The target is the regulatory protein GemA from Candidatus Hydrogenedentes.

Target sequence, possibly a single domain: MSAQARPARSRLIAAVHAAAARAGLDGDTRRALQRNVTGKDSCADMTVTELLAVLDRINGKTARPARGFSRRPAPNHDRAALVRKVYALLGDRPVKYAEGILRHMFGDDAPDVLEWAKPDQLWRLVCALEYDKKRRAARAEK

Starting minibinder sequence: QSPYEQLVEHIKDAKEDLNEEEMVYYFAMGLRDDRLRRYVVRYLREARDRRLLFQLLEFFAEEGDVEMYRVVLRVLRSV

Predicted structure:
């Protein structure tokens, strides 16, 4: 634990929550995103570098679509729940894995960013990830 | 779910992670955001949390943010 970085880190934790509010990411979606980016469940355990990476993901800097998409409101309840489920099913795999599945499934109609996927696209993605989880579990039991 | 109801859920979520001082900074950022400000003001009025409002006054005074200081003062006078 770094005592010298604590004030800046504390403000970054608050900034993550503020950014999530601005982006309309519900708490479950924010936590899933945090786990996907850092592997950590609690902001309290993250370094400044990890918090900045979470902020970059929330703000879309690494996977941001065209300029017009960066101002979309939060997903509606159905979409938000499906996005949360995708992050939960991904585990420690990067979000680009899920986005790659969408591109395979939908081609040019696939979104560049997971959070912009249509509800039916997200449903299909959840189904694919559930099936993959089943196959992985069967393999691990051998 | 309305934008206001969404903000209330974000505040509940933030309280799980943030201590009292960090929550002041969280609310300050919300007040400075043009889109969120009116919902944060509504929340602060409805919560009637005078301790938090005084902490926000101190925060903005310390930073020299006269505009936000006056916003918080108006809320405090209404609660």
């Amino acid at each position: 634990m770094s005592a010298q970085a604590r004030p800046a880190r504390s403000r970054l934790i608050a900034a993550v929550h503020a950014a999530a509010a601005r982006a309309g990411l519900d708490g479950d979606t924010r936590r899933a995103l945090q786990r996907n980016v850092t592997g950590k469940d609690s902001c309290a355990d993250m370094t400044v570098t990890e918090l900045l990476a979470v902020l970059d993901r929330i703000n879309g800097k690494t996977a941001r679509p065209a300029r017009g998409f960066s101002r979309r409101p939060a997903p509606n309840h159905d979409r938000a729940a499906l996005v949360r489920k995708v992050y939960a099913l991904l585990g420690d795999r990067p979000v680009k894995y899920a986005e790659g599945i969408l591109r395979h499934m939908f081609g040019d109609d696939a979104p560049d960013v997971l959070e912009w996927a249509k509800p039916d696209q997200l449903w299909r993605l959840v189904c694919a990830l559930e099936y993959d989880k089943k196959r992985r579990a069967a393999r691990a039991e051998k | 779910q309305s934008p206001y109801e969404q903000l209330v859920e974000h505040i509940k979520d933030a309280k799980e992670d943030l201590n009292e001082e960090e929550m002041v900074y969280y609310f300050a950022m919300g007040l400075r955001d043009d889109r969120l400000r009116r919902y944060v003001v509504r929340y602060l009025r409805e919560a009637r949390d005078r301790r938090l409002l005084f902490q926000l006054l101190e925060f903005f005074a310390e930073e020299g943010d006269v505009e936000m200081y006056r916003v918080v003062l108006r809320v405090l006078r209404s609660v």

All structures and changes in binding described here are computed predictions, not measurements.

With glutamine in place of Glu22, the binder may well bind the target more avidly. This second-helix position goes from resting against target Ser10 to hydrogen bonding with both its side chain and its backbone. An amide can donate hydrogen bonds as well as accept them, which may explain the gain. This variant becomes the baseline, the design on which further mutations are made.

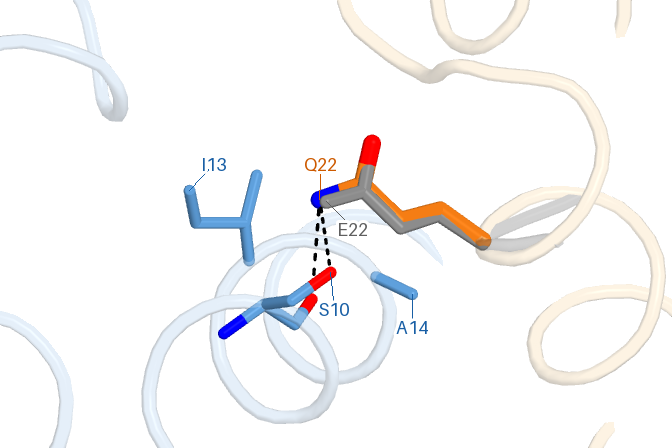
Glutamine in place of binder Glu22 near target Ser10, Ile13 and Ala14, with the old side chain gray, the new one orange and target residues blue. Dashes in these pictures mark polar contacts in a single prediction; the discussion ignores those that don't recur across predictions.

Assuming the binder acquires aspartate in place of Gln1 and asparagine in place of Asp33, the modelled complex is less stable. Position 1 has no lasting contact either way. In the binder's loop, Asn33 still touches target Arg22 but lacks the charge for a salt bridge, a plausible cost. Neither mutation is kept.

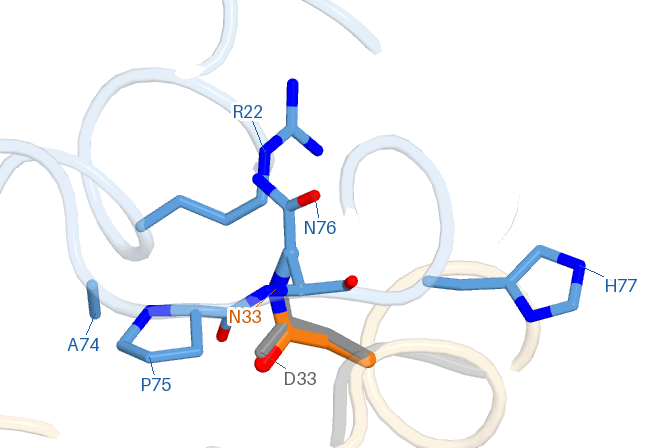
Asparagine in place of binder Asp33, with target Arg22 and Ala74 through His77.

The variant with glutamate in place of Gln22 and tryptophan in place of Tyr25 should bind less tightly than the baseline. Glu22 gives up the hydrogen bond to the backbone of target Ser10, and the larger ring at 25 trades target Ala14 for Arg6 while keeping Arg11. Undoing the earlier gain could suffice, so tryptophan's own effect is unclear.

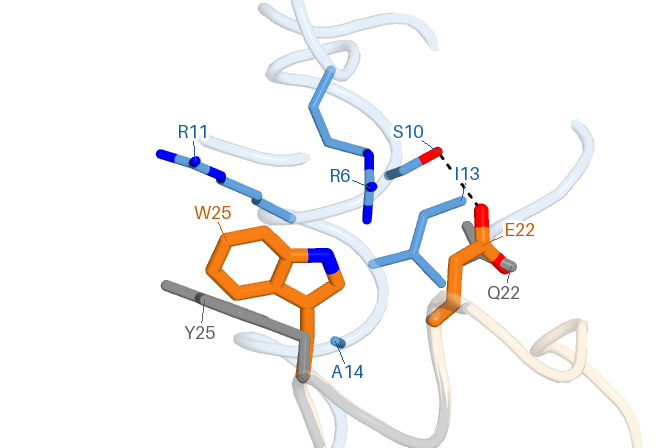
Glutamate at binder position 22 and tryptophan at 25, with target Arg6, Ser10, Arg11, Ile13 and Ala14.

With asparagine in place of Gln6 and isoleucine in place of Leu36, the predicted interface is much worse than the baseline's. Position 6 stays clear of the target. In the binder's third helix, Leu36 lies against target Ala21 and Arg22, whereas isoleucine, which branches nearer the backbone, reaches neither. That lost packing is the likelier cause.

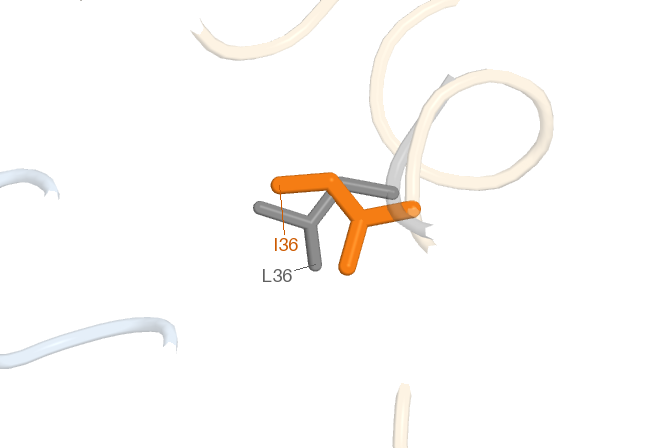
Isoleucine in place of binder Leu36, with no target residue near enough to draw.

Our model estimates that leucine in place of Asp13 and tryptophan in place of Asp17 greatly diminish binding. In the baseline these first-helix aspartates form salt bridges, Asp13 with target Arg30 and Arg31, and Asp17 with Arg30, and Asp17 also hydrogen bonds to target His17. The variant cannot be placed reliably, perhaps because hydrophobic side chains leave those arginines without partners.

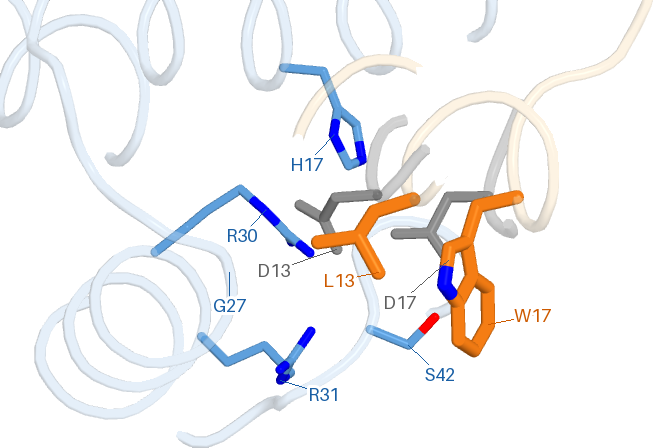
Leucine at binder position 13 and tryptophan at 17, overlaid on the earlier pose with target His17, Gly27, Arg30, Arg31 and Ser42.

With tyrosine in place of Gln1 and aspartate in place of Leu18, the binder may well bind far less avidly. No convincing arrangement of the complex emerges. Binder Gln1 has no stable contact to lose, but Leu18, in the loop after the first helix, nestles against target Ile13, Ala14 and His17. A carboxylate probably suits that largely nonpolar patch poorly.

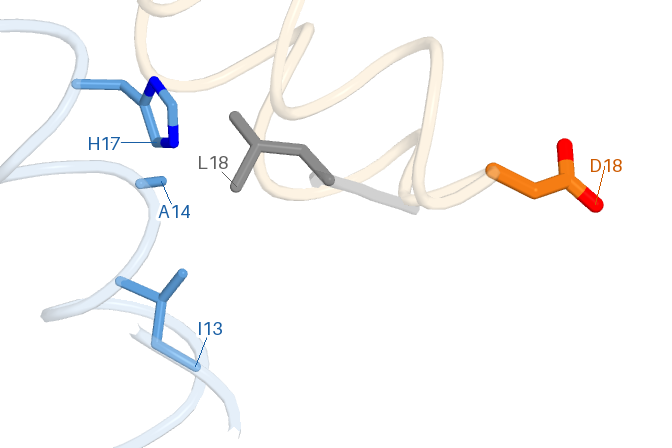
Aspartate in place of binder Leu18, overlaid on the earlier pose with target Ile13, Ala14 and His17.

Assuming the binder acquires phenylalanine in place of Leu18, the complex is expected to be far less stable. Again its geometry is uncertain. Since this lone mutation preserves hydrophobicity, the patch formed by target Ile13, Ala14 and His17 seems to demand the right size and shape too.

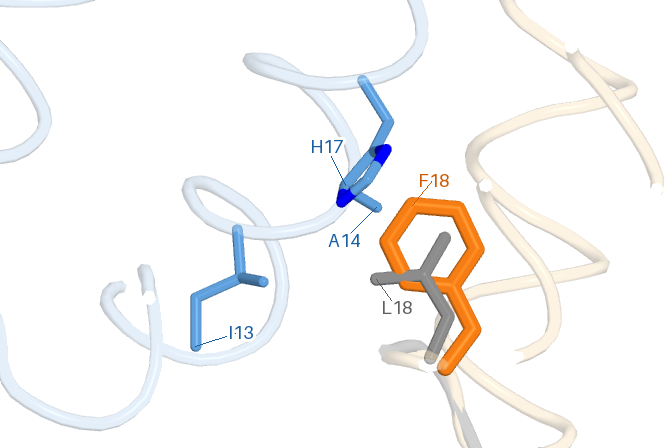
Phenylalanine in place of binder Leu18, overlaid on the earlier pose with target Ile13, Ala14 and His17.

The variant with arginine in place of Gln6 and phenylalanine in place of Asp13 should bind far less tightly than the baseline. It yields no dependable binding mode. Binder Gln6 makes no persistent contact, so suspicion falls on position 13, where a ring cannot replace the salt bridges to target Arg30 and Arg31.

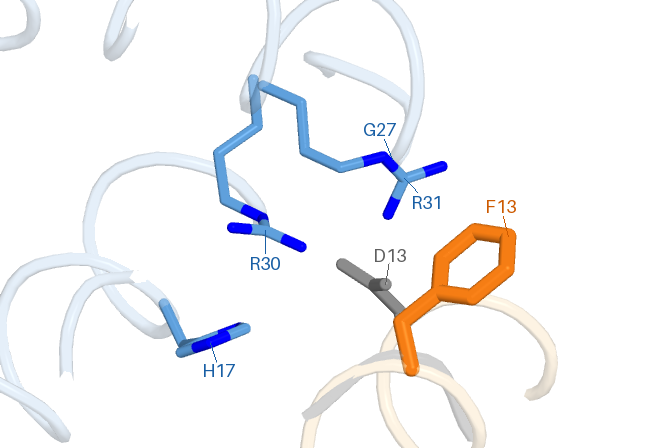
Phenylalanine in place of binder Asp13, overlaid on the earlier pose with target His17, Gly27, Arg30 and Arg31.

With arginine in place of Gln6 and phenylalanine in place of Tyr26, the predicted interface is better than the baseline's. Binder Arg6 finds no regular partner, Phe26 lies on target His17 and Ala18 just as tyrosine does, and binder Met29 loses touch with target Ala14. Shedding a hydroxyl may suit this surface, but the contacts do not explain the gain. Both mutations enter the baseline.

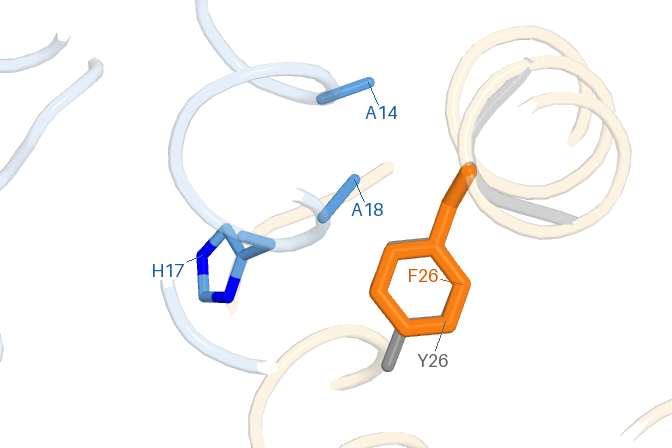
Phenylalanine in place of binder Tyr26, with target Ala14, His17 and Ala18.

Our model estimates that glutamine in place of His10 sharply diminishes binding. The first-helix histidine lies against target Ala21 and Leu25. Glutamine keeps Ala21 but swaps the packing on Leu25 for a hydrogen bond to its backbone, and the binder shifts, bringing its Arg6 against target Gly24. The cost may lie more in that repositioning than in the side chain itself.

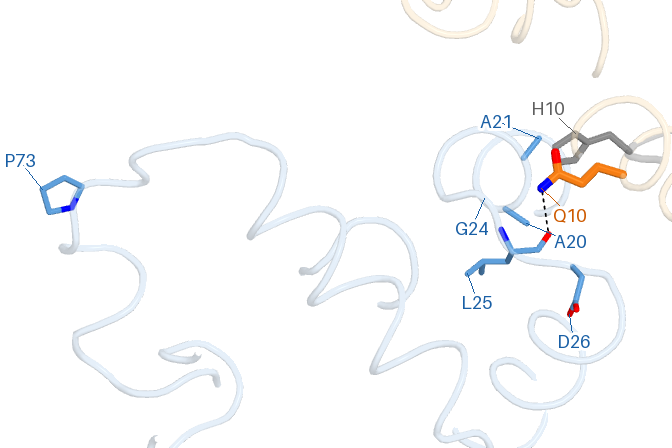
Glutamine in place of binder His10, with target Ala20, Ala21, Gly24, Leu25, Asp26 and Pro73.

With asparagine in place of Asp17, the binder may well bind much less avidly. Asparagine still touches target His17 but loses both the hydrogen bond to it and the salt bridge to target Arg30. The binder moves, and its Ala14 leaves that histidine. The two side chains are nearly the same size, so the carboxylate appears to be what matters.

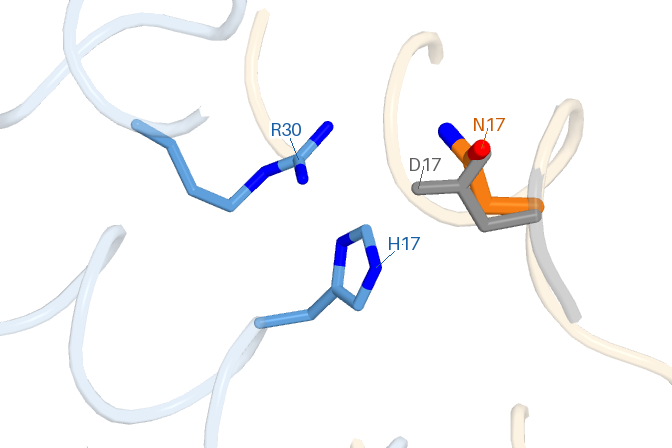
Asparagine in place of binder Asp17, with target His17 and Arg30.

Assuming the binder acquires glutamine in place of Asp13 and valine in place of Leu18, the modelled complex is far less stable. The binder has no well-defined position. Glutamine cannot form salt bridges with target Arg30 and Arg31, and valine may be too short for the patch at target Ile13. Either could be responsible.

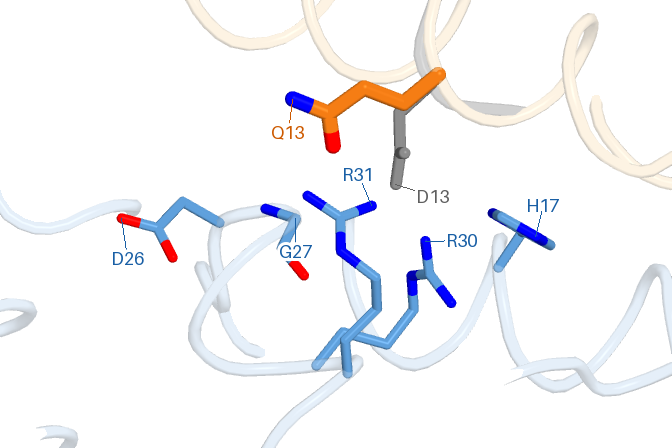
Glutamine in place of binder Asp13, overlaid on the earlier pose with target His17, Asp26, Gly27, Arg30 and Arg31.

The variant with glutamine in place of Arg6 and leucine in place of Tyr25 should bind much less tightly than the baseline. Position 6 remains out of contact. Binder Leu25 keeps target Arg11 but exchanges Ala14 for Ser10. Binder Leu18 also loses target Ala14, and Gln22 loses its bond to the Ser10 backbone. New contacts, from binder Asp17 to target Ser42 and Met29 to target Ala14, apparently do not compensate. The tyrosine may help seat its neighbours.

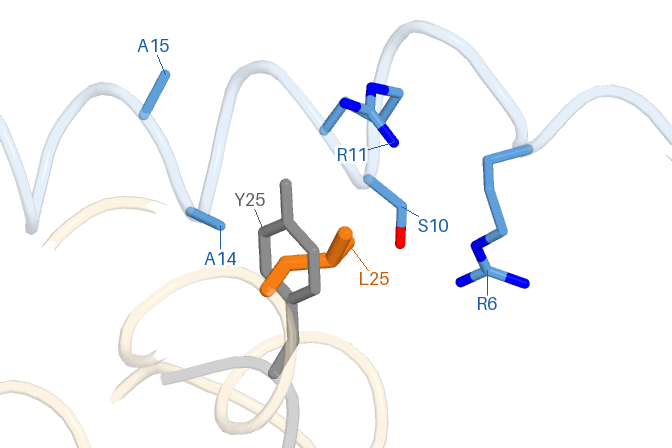
Leucine in place of binder Tyr25, with target Arg6, Ser10, Arg11, Ala14 and Ala15.

With phenylalanine in place of Arg6 and leucine in place of His10, the predicted interface is far worse than the baseline's. Binder Phe6 reaches target Gly24 and Asp26, but Leu10 holds only Ala21, losing target Leu25, and the binder sits differently. The added contacts may come at the expense of the overall fit.

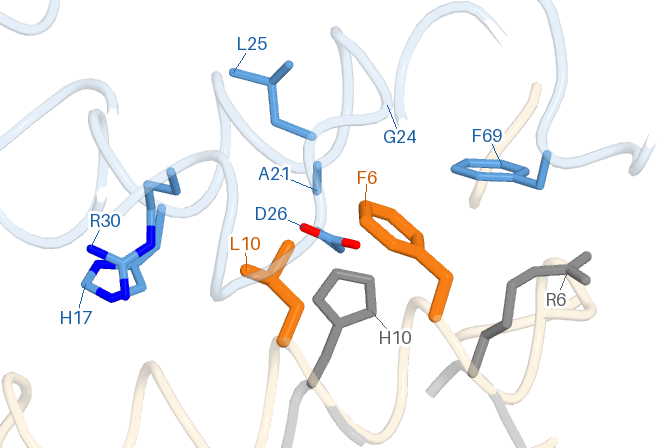
Phenylalanine at binder position 6 and leucine at 10, with target His17, Ala21, Gly24, Leu25, Asp26, Arg30 and Phe69.

Our model estimates that leucine in place of Gly30 and isoleucine in place of Val71 boost binding. Where glycine offers no side chain, Leu30 extends from the second helix onto target Ala18 and Ala21. The binder resettles, and its Leu36 leaves Ala21. Position 71, in the fifth helix, stays away from the target, so covering the alanines is the likelier benefit, though it is not tested alone. Both mutations join the baseline.

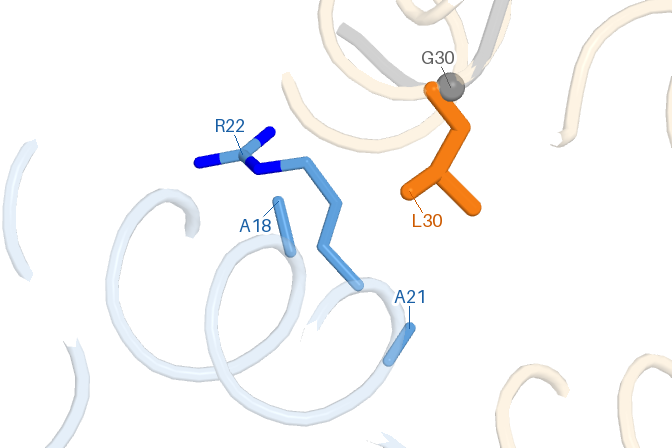
Leucine in place of binder Gly30, with target Ala18, Ala21 and Arg22.

With glutamine in place of His10 and glutamate in place of Asp17, the binder may well bind far less avidly. Binder His10 now touches target Ala21, Gly24 and Leu25, while glutamine retains Ala21 and bonds to the Leu25 backbone. Glu17 hydrogen bonds to target His17 and Ser42 but misses the salt bridge to Arg30, and the binder is displaced. The longer side chain may put its charge in the wrong spot.

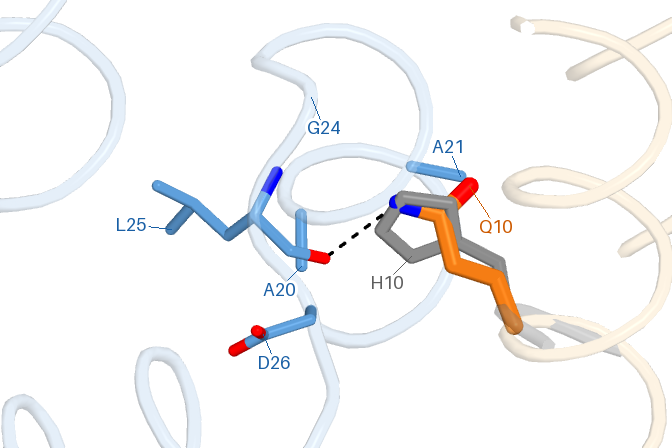
Glutamine in place of binder His10, with target Ala20, Ala21, Gly24, Leu25 and Asp26.

Assuming the binder acquires methionine in place of His10 and tyrosine in place of Leu18, the complex is expected to be much less stable. No trustworthy docking results. Tyrosine probably fits against target Ile13, Ala14 and His17 no better than phenylalanine does, and methionine's share cannot be separated.

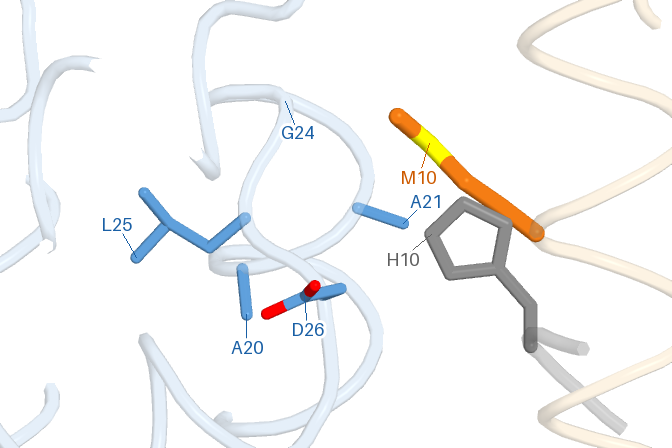
Methionine in place of binder His10, with target Ala20, Ala21, Gly24, Leu25 and Asp26.

The variant with only glutamine in place of His10 should bind about as well as the present baseline. Glutamine keeps target Ala21 and gives up Gly24 and Leu25, but this time the binder stays put, perhaps steadied by its Leu30. This points to binder Glu17 as the main liability in the earlier pair, and shows that a mutation's effect depends on its background. The baseline retains His10.

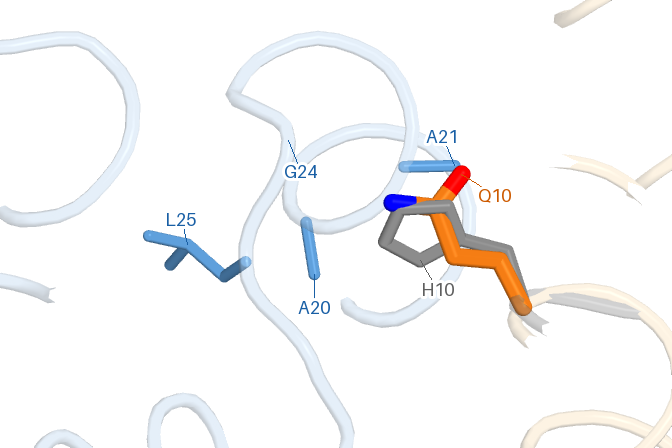
Glutamine in place of binder His10, with target Ala20, Ala21, Gly24 and Leu25.

With serine in place of Asp13 and glutamate in place of Tyr25, the predicted interface is much worse than the baseline's. Binder Ser13 offers only a hydrogen bond to target Arg30 where aspartate bridges Arg30 and Arg31. Glu25 forms salt bridges with target Arg6 and Arg11 but leaves Ala14. Binder Met29 gains target Arg11, while Leu30 loses Ala21. The new charge pairs seem not to repay these losses.

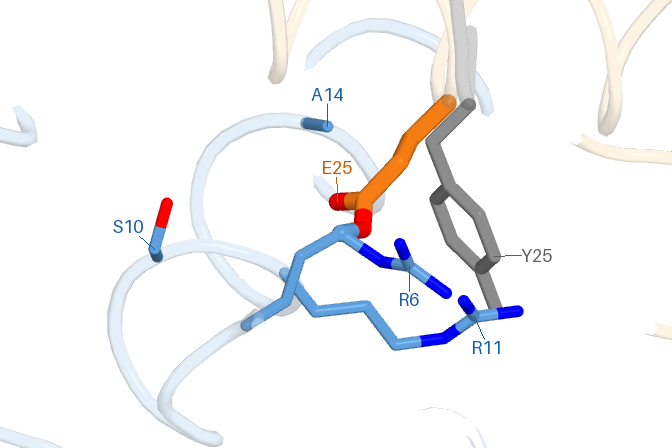
Glutamate in place of binder Tyr25, with target Arg6, Ser10, Arg11 and Ala14.

The best design overall carries Arg6, Gln22, Phe26, Leu30 and Ile71. It is predicted to bind far better than the starting design, with a confidently modelled interface.

Final sequence: QSPYERLVEHIKDAKEDLNEEQMVYFFAMLLRDDRLRRYVVRYLREARDRRLLFQLLEFFAEEGDVEMYRIVLRVLRSV

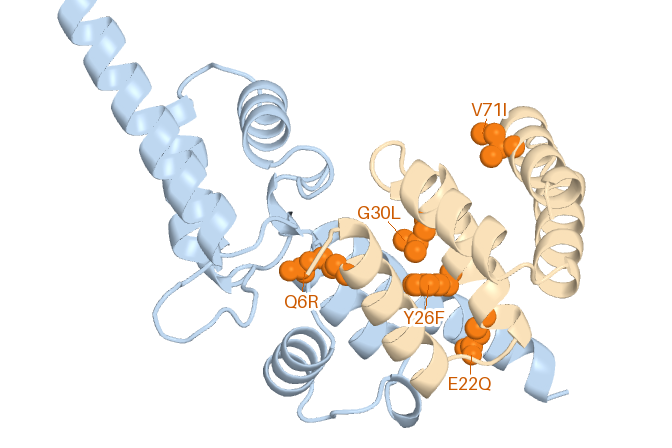
The final complex, with the target pale blue, the binder pale orange and side chains that differ from the start as orange spheres.

The predictions favor a binder that covers the target's alanine-rich helix with well-fitted, largely nonpolar side chains. Binder Leu18 meets target Ile13, Ala14 and His17, and binder Tyr25 meets Arg11 and Ala14. Binder Phe26, Met29 and Leu30 together cover target Ala14, Ala15, His17, Ala18 and Ala21. Binder Leu36 rests on target Arg22 and Trp116, with Asp33 also beside Arg22.

Around this core, they favor precisely placed polar groups: aspartates at binder positions 13 and 17 for target Arg30, Arg31 and His17, and glutamine at 22 for target Ser10. Histidine is the safer choice at binder position 10, although glutamine is tolerated in the final background. Binder Arg38 and Tyr39 also engage target Asp112, but their contribution is untested.

The predictions disfavor neutralizing either of those aspartates, lengthening the one at 17, or putting an aromatic ring at 18. Variants that otherwise replace binder Leu18, or replace Tyr25, Asp33 or Leu36, also fare worse, though always alongside a second mutation. In these models, a new contact seldom pays when it disturbs the ones already in place.